# Designing a nanobody against a winged helix-turn-helix protein

Target, from a winged helix-turn-helix domain-containing protein of *Deinococcus malanensis*: MPVPTYDELLEPTVHALQDLGGQATNTEIEQRVIERLSLSEDVVREPHGTTGQTSLAYRLAWARTYLKTSGYLQRVSTGVWQLTPEGLQATTVDPAQVKQMVRN

Starting nanobody: QVQLVESGGALVQPGGSLRLSCAASGFTVSGYASRWYRQAPGKEREWVAGMNDLGNLTSYEDSVKGRFTISRDDARNTVYLQMNSLKPEDTAVYYCNVSADGSYWGQGTQVTVSS

Predicted complex (target, then binder):
């Protein structure tokens, strides 16, 4: 089973933060996404190259950046994220719209 | 010094109720997200309930919806978890968690549901 792409992680990231009360750390978001998507240990442990970072952590970092740029998320401090009002109310997140906003 | 202290854990019969408390000191819980987690023997810690900074939006893990309620008393700087219709599978150490300028955790309180 492959590690989710960052496209596939956009909506689960918003939903994870909603579950957590709208603000959370990188680690808390990752753990909640793992639970929501029922990711296997093999998927969670898959390394990203030789850096010591997992592929999941790497792709979640990109998902958070895209969500920030597209107005769903804002950074409170290093490693701490908060949903914007738009993010708090979102039921779906369209990856195509997010990508278009980031590239513009 | 930031501190979260849980209390209220007990041994209770199936179908019973408990209210857990999480008293905070060194910071104010209003204005931050609050959560409850639990960890059963031999399992990883899992999310149970969350509440936003304003206290007006709450979320629950599917298995506890309708039975558990997260709430907050700002005057007492305390977060609560009301647990009704308790089942043996609710047996765990329960942890309070608050997301402020970082993530803060209590030491946990044991809930045991057994006949």
């Amino acid at each position: 089973m492959p590690v989710p792409t960052y496209d596939e992680l956009l909506e689960p990231t918003v939903h994870a933060l909603q579950d957590l009360g709208g603000q959370a750390t990188n680690t808390e978001i990752e753990q909640r996404v793992i639970e929501r998507l029922s990711l296997s240990e093999d998927v969670v442990r898959e390394p990203h190259g030789t850096t010591g970072q997992t592929s999941l952590a790497y792709r979640l970092a990109w998902a958070r950046t895209y969500l920030k740029t597209s107005g769903y998320l804002q950074r409170v401090s290093t490693g701490v994220w908060q949903l914007t009002p738009e993010g708090l109310q979102a039921t779906t997140v369209d990856p195509a719209q997010v990508k278009q906003m980031v590239r513009n | 010094q930031v501190q979260l202290v849980e209390s209220g854990g007990a041994l209770v019969q199936p179908g019973g109720s408990l209210r857990l408390s999480c008293a905070a000191s060194g910071f104010t819980v209003s204005g931050y997200a609050s959560r409850w987690y639990r960890q059963a023997p031999g399992k990883e810690r899992e999310w149970v309930a969350g509440m936003n900074d304003l206290g007006n939006l709450t979320s629950y893990e599917d298995s506890v919806k309708g039975r558990f309620t997260i709430s907050r008393d700002d005057a007492r700087n305390t977060v609560y978890l009301q647990m009704n219709s308790l089942k043996p599978e609710d047996t765990a150490v329960y942890y309070c968690n608050v997301s402020a300028d970082g993530s803060y955790w209590g030491q946990g309180t044991q809930v045991t549901v057994s006949s």

The target site comprises helix residues Gln18, Asp19, Leu20, Glu28, Arg32, Glu35 and Leu88, strand residues Gln23, Ala24, Thr25 and Val80, and loop residue Gly21. All structures and effects described here come from computation, not experiment. Numbering runs sequentially along each chain, without an antibody scheme.

Initially, binder Arg35 reaches target Leu20, Gln23 and Glu28. Binder Ala33 and Asn52 rest on target Gly21, binder Trp47 and Ser59 meet target Asp19, and the CDR3 loop hydrogen bonds to target Gln23 and Glu28.

Each round makes replacements in the binder and is compared with the reference, the best design so far.

## Central contacts and CDR2

How does Arg35Pro/Leu57Val fare? Predicted binding is much weaker, and the starting design stays the reference. Binder Arg35, in CDR1, forms a salt bridge with target Glu28 and hydrogen bonds to the backbone of target Leu20 and Gln23. Proline can do neither, which may explain why the variant cannot be placed reliably. Binder Leu57 only grazes target Leu88.

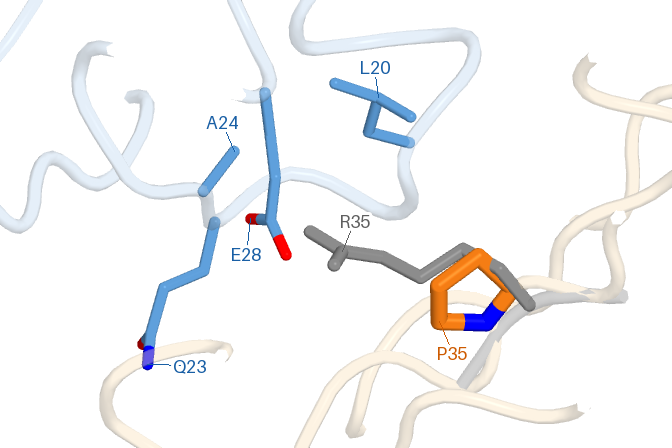
Arg35Pro overlaid on the reference pose, with the old side chain gray, the new one orange, and target Leu20, Gln23 and Glu28 blue. Throughout, dashed lines are the polar contacts of just the one model drawn; the discussion ignores those that don't recur across predictions.

What does Ser59Asn/Ser99Tyr do? It ranks lower and is dropped. Binder Asn59 adds a hydrogen bond to the target Gln18 backbone, while Tyr99 lies against target Gln23, Thr25 and Val80. However, binder positions 99 and 100 lose their backbone hydrogen bonds to target Gln23, and binder Trp47 leaves target Leu20. These losses apparently outweigh the gains.

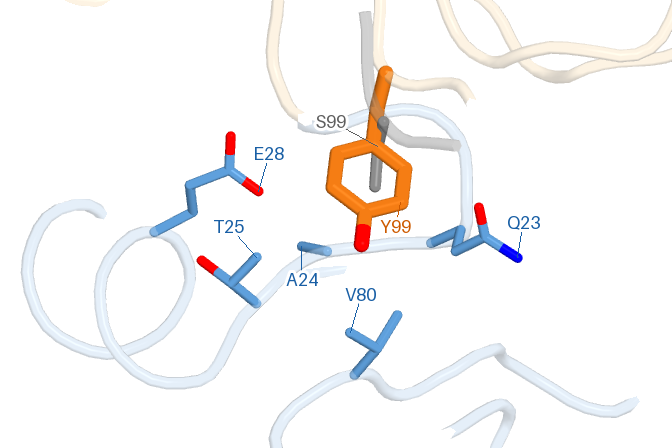
Ser99Tyr beside target Gln23, Thr25 and Val80.

What is the effect of Met51Leu/Ser59His? Predicted binding is greatly reduced, so the reference stands. Binder Met51 hardly reaches target Gly21, whereas Ser59 sits against target Asp19. The variant has no dependable pose, perhaps because a histidine ring crowds the helix.

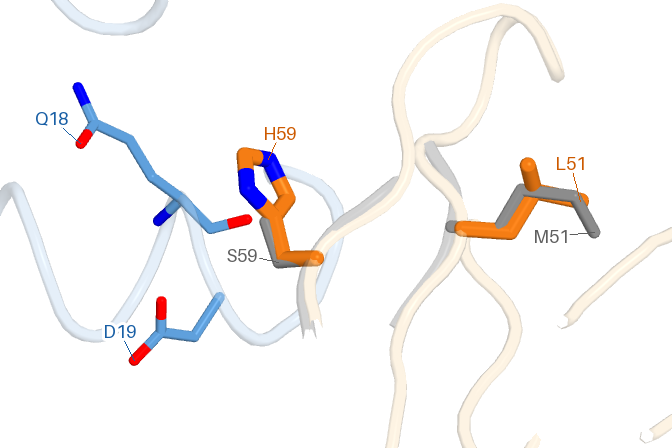
Met51Leu/Ser59His overlaid on the reference pose near target Gln18 and Asp19.

How does Leu54Asn/Asn56Ser compare? Predicted binding is improved, and this becomes the reference. Neither CDR2 position holds a steady target contact before or after, but neighboring binder Leu57 now settles against target Gln18. The loop may shift, though the contacts do not show how either replacement contributes.

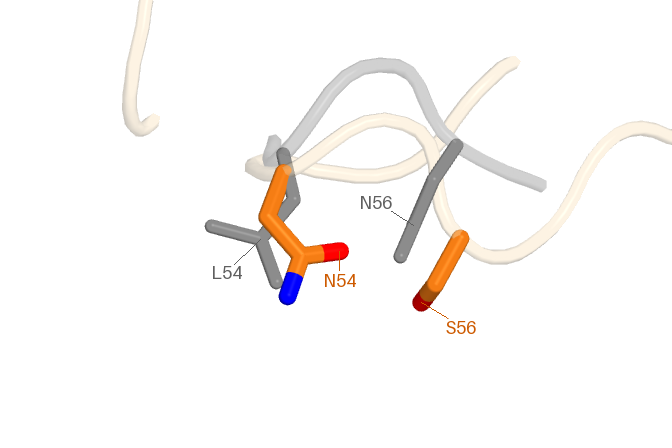
Leu54Asn/Asn56Ser, with no target residue close enough to draw.

## CDR3 and the target strand

What comes of Ser99Phe/Ala100Leu? It ranks far lower and is discarded. In the reference, binder Ser99 skims target Gln23, Ala24 and Glu28, and the binder Ala100 backbone hydrogen bonds to target Gln23. Enlarging both neighbors might push CDR3 off the strand, but the variant's placement is uncertain.

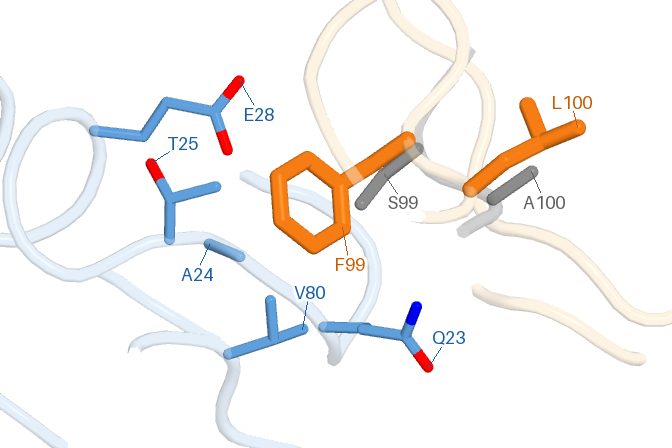
Ser99Phe/Ala100Leu overlaid on the reference pose near target Gln23, Thr25 and Val80.

Where does Ser99Thr/Ser103His rank? Far lower, leaving the reference in place. Binder Ser103 hydrogen bonds to target Glu28, a geometry that histidine may not reproduce, and threonine at 99 adds a branch beside the backbone. No reliable complex emerges to tell these effects apart.

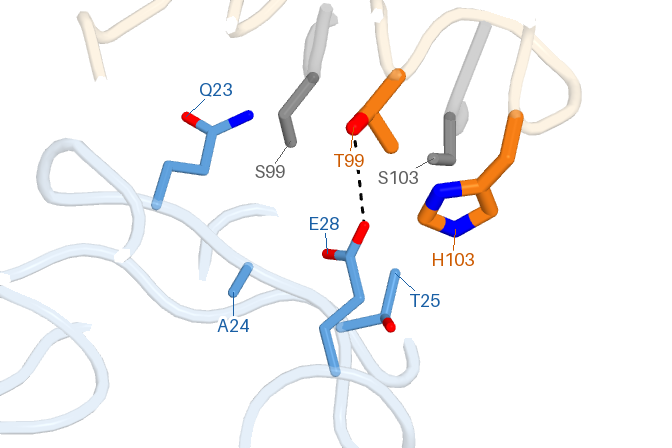
Ser99Thr/Ser103His beside target Gln23, Ala24, Thr25 and Glu28.

## Around target Gly21

What happens with Arg35Asn/Asn52Gly? The pair is predicted to be strongly deleterious and is not kept. Asparagine lacks the charge and reach that binder Arg35 brings to target Glu28, while glycine removes the side chain resting on target Gly21. Either loss could account for the unresolved pose.

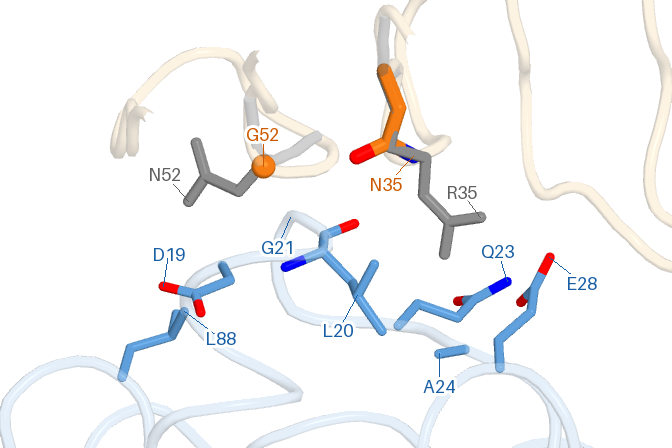
Arg35Asn/Asn52Gly overlaid on the reference pose near target Leu20, Gly21 and Glu28.

How does Ala33Val/Gly50Asp affect the design? Predicted binding is much weaker, and the reference holds. Binder Ala33 fits against target Gly21, and binder Gly50 brushes target Asp19. Valine may be too bulky, and aspartate may repel the target's acid, although no trustworthy pose confirms either idea.

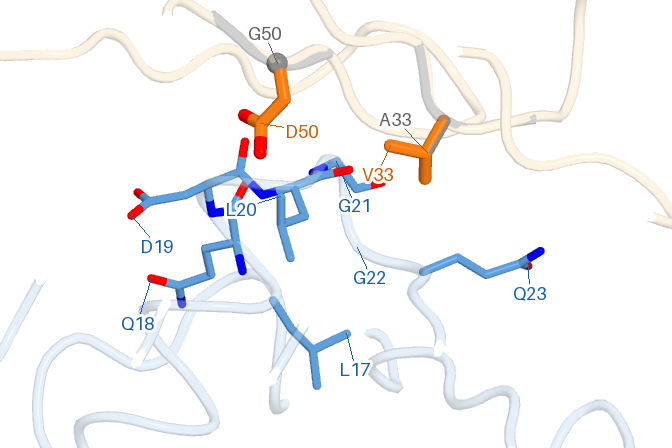
Ala33Val/Gly50Asp overlaid on the reference pose near target Asp19, Leu20 and Gly21.

What follows from Asn52Leu/Asp53Gln? Predicted binding is sharply reduced, so neither is retained. Binder Asn52 lies against target Gly21, which binder Asp53 scarcely reaches. Glycine presents mostly backbone, which may suit an amide better than leucine, but the variant's contacts cannot be established.

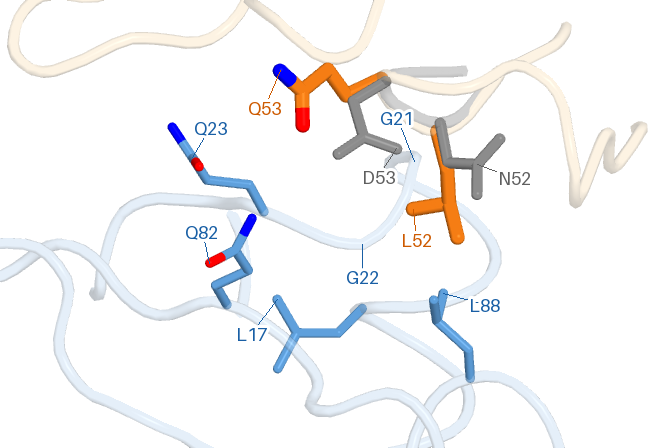
Asn52Leu/Asp53Gln overlaid on the reference pose near target Gly21, Gly22 and Leu88.

## Across the strand, loop and helices

How does Ser99Leu/Ser103Thr fare? Predicted binding is much stronger, making this the reference. Binder Leu99 spreads over target Gln23, Ala24 and Thr25, where serine makes little contact, and binder Ser59 gains a hydrogen bond to target Asp19. Binder Thr103 only grazes target Thr25 and Glu28, losing serine's hydrogen bond, and binder Ala100 loses its bond to target Gln23. Burying leucine against the strand plausibly repays these losses, though neither replacement is tested alone.

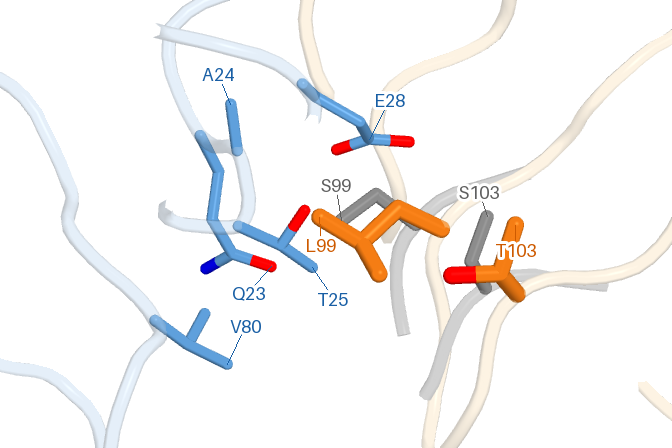
Ser99Leu/Ser103Thr beside target Gln23, Ala24, Thr25 and Glu28.

What does Asp53Leu/Leu99Tyr do? It ranks far lower and is dropped. Binder Asp53 has little contact with target Gly21, while binder Leu99 covers the strand. Tyrosine's longer, rigid side chain may fit there poorly, although the variant yields no clear pose to inspect.

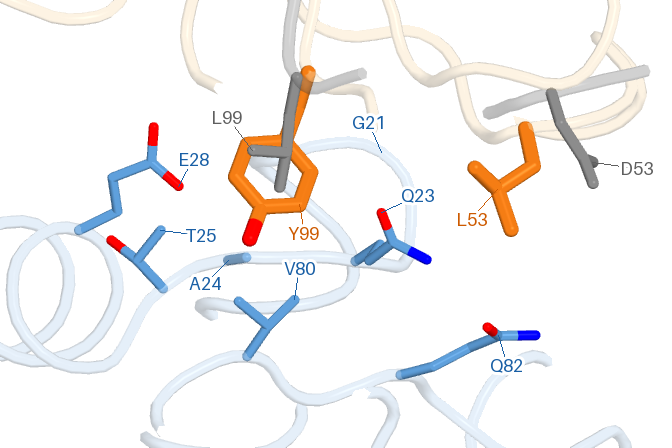
Asp53Leu/Leu99Tyr overlaid on the reference pose near target Gly21, Gln23 and Thr25.

What is the effect of Ser59Tyr/Leu99Asn? Predicted binding is greatly reduced, and the reference stays. A large ring replaces the serine bonded to target Asp19, and a polar amide replaces the leucine on the strand. Crowding and lost hydrophobic contact could both leave the complex poorly defined.

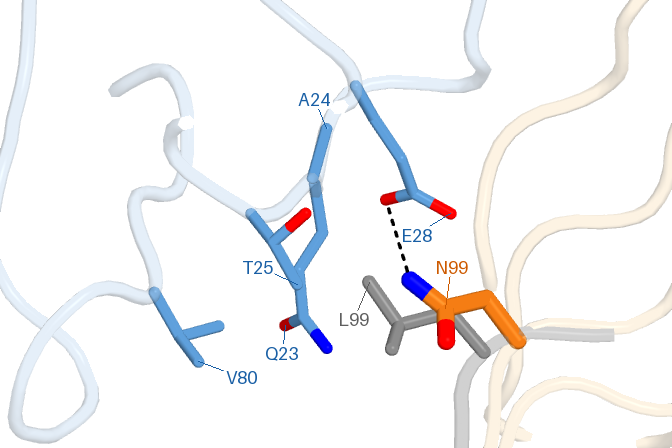
Leu99Asn beside target Gln23, Ala24 and Thr25.

How does Arg35Phe/Leu99Ser compare? It is predicted to be highly deleterious and is set aside. Phenylalanine cannot form arginine's salt bridge or hydrogen bonds, and serine offers the strand less surface. Earlier references dock convincingly with Ser99 and this variant does not, which casts suspicion on phenylalanine without isolating it.

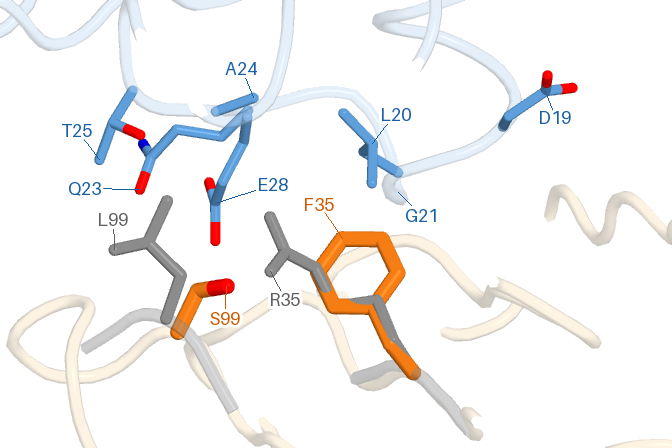
Arg35Phe/Leu99Ser overlaid on the reference pose near target Leu20, Gln23 and Glu28.

What comes of Arg35Val/Asn52His? Predicted binding is far weaker, so the reference remains. Valine offers no polar partner for target Glu28 or the nearby backbone, and histidine is bulkier than the asparagine against target Gly21. Both may contribute to the uncertain placement.

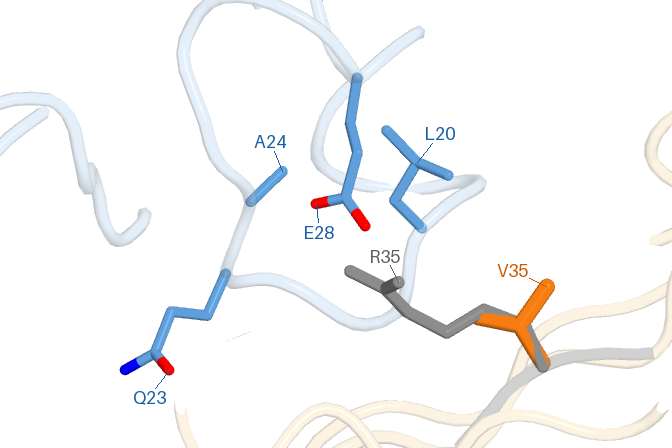
Arg35Val overlaid on the reference pose near target Leu20, Gln23 and Glu28.

Where does Leu57Ser/Leu99Ile rank? Much lower, and it is not carried forward. Serine shortens the binder side chain resting on target Gln18. Isoleucine stays hydrophobic but branches nearer the backbone, so it may fit the strand differently. With no settled pose, neither explanation can be singled out.

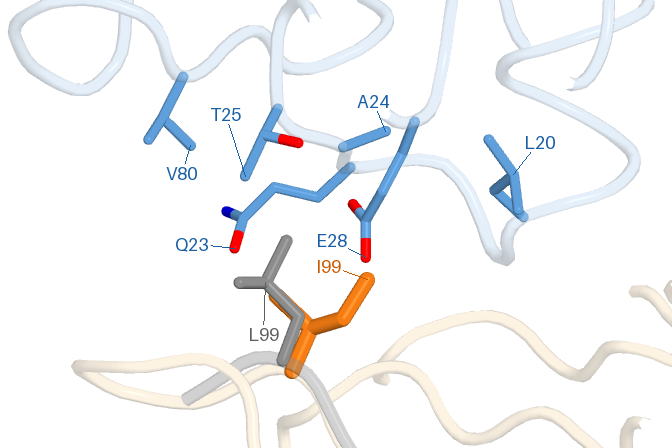
Leu99Ile overlaid on the reference pose near target Gln23, Ala24 and Thr25.

What happens with Ala33Met/Arg35Ile? Predicted binding is steeply reduced, and the pair is discarded. Methionine needs more room than alanine at target Gly21, while isoleucine cannot supply arginine's polar bonds to target Leu20, Gln23 and Glu28. Either may explain the absence of a convincing complex.

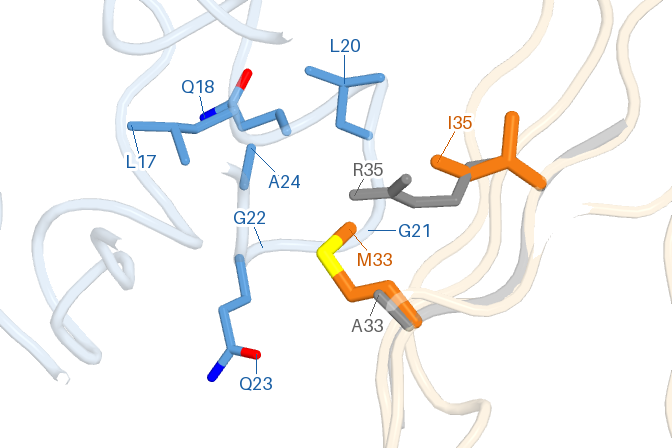
Ala33Met/Arg35Ile overlaid on the reference pose near target Leu20, Gly21 and Gln23.

How does Ser59Asp/Leu99Thr affect the design? It ranks far lower, so the reference holds. Aspartate puts a negative charge where serine hydrogen bonds to target Asp19, inviting repulsion, and threonine has less reach over the strand than leucine. These remain inferences, since the variant's position is unresolved.

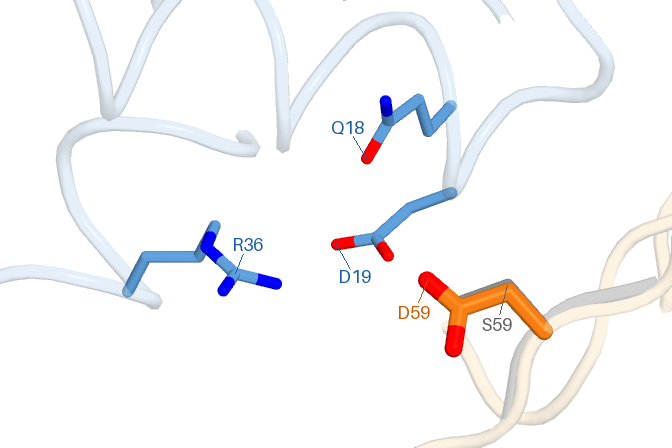
Ser59Asp beside target Gln18, Asp19 and Arg36.

What follows from Arg35Lys/Asp53Glu? The pair is predicted to be strongly deleterious and is dropped. Both charges are preserved, yet no dependable pose results. Lysine lacks arginine's broad guanidinium group and may be unable to engage target Glu28 and the backbone together. The longer acid near target Gly21 could also contribute.

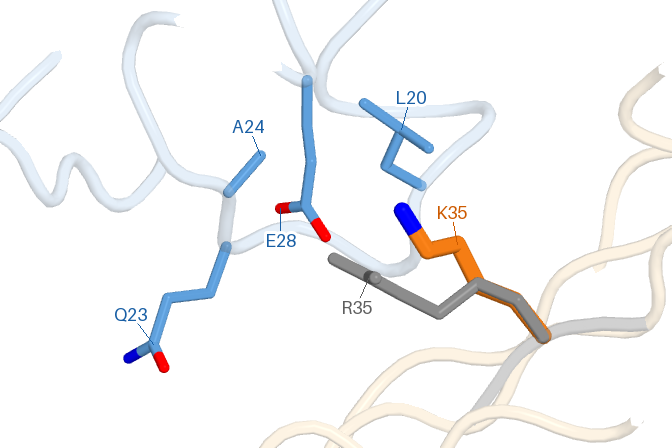
Arg35Lys overlaid on the reference pose near target Leu20, Gln23 and Glu28.

How does Met51Leu/Asp53Leu fare? Predicted binding is weaker, and the reference stands. Both positions still just brush target Gly21, but binder Ser59 trades its hydrogen bond to target Asp19 for one to the target Gln18 backbone. Because a pose survives here, the larger setbacks seen earlier with these leucines may owe more to their partners, Ser59His and Leu99Tyr.

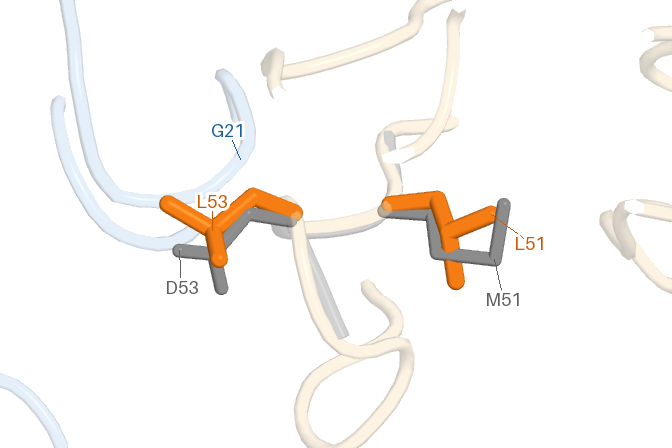
Met51Leu/Asp53Leu beside target Gly21.

## The whole interface

The best design carries Leu54Asn/Asn56Ser/Ser99Leu/Ser103Thr, ranks far higher than the start, and has a confidently predicted interface.

Its sequence: QVQLVESGGALVQPGGSLRLSCAASGFTVSGYASRWYRQAPGKEREWVAGMNDNGSLTSYEDSVKGRFTISRDDARNTVYLQMNSLKPEDTAVYYCNVLADGTYWGQGTQVTVSS

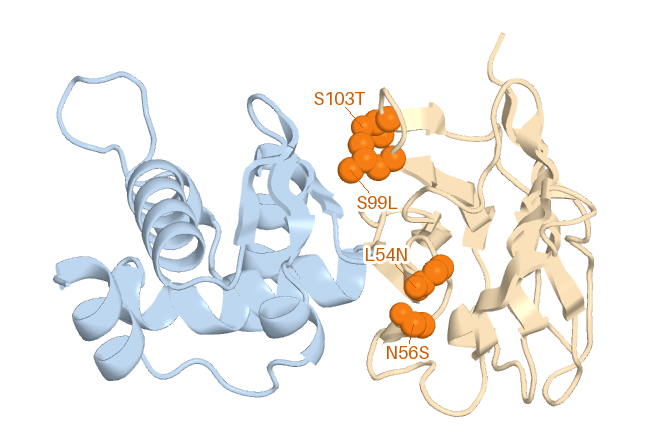
The final complex, with the target pale blue, the binder pale orange, and side chains that differ from the start as orange spheres.

The predictions favor arginine at binder position 35, pairing with target Glu28 and hydrogen bonding to the backbone of target Leu20 and Gln23. They favor leucine at binder 99, over target Gln23, Ala24 and Thr25, accompanied by threonine at 103. Along the helix, they favor a small hydroxyl at binder 59 for target Asp19 and leucine at binder 57 for target Gln18, a contact that appears with binder Asn54 and Ser56. Compact binder Ala33 and Asn52 cover target Gly21. Framework Trp47, never varied, lies against target Asp19 and Arg32 and hydrogen bonds to the Asp19 backbone.

The predictions disfavor designs that replace binder Arg35, even with lysine, add bulk against target Gly21, or put rings or acids at binder 59. Designs with aromatic, polar or beta-branched residues at binder 99 also rank below the best. Because every round pairs its replacements, these preferences are inferred from patterns, and those that recur deserve the most weight.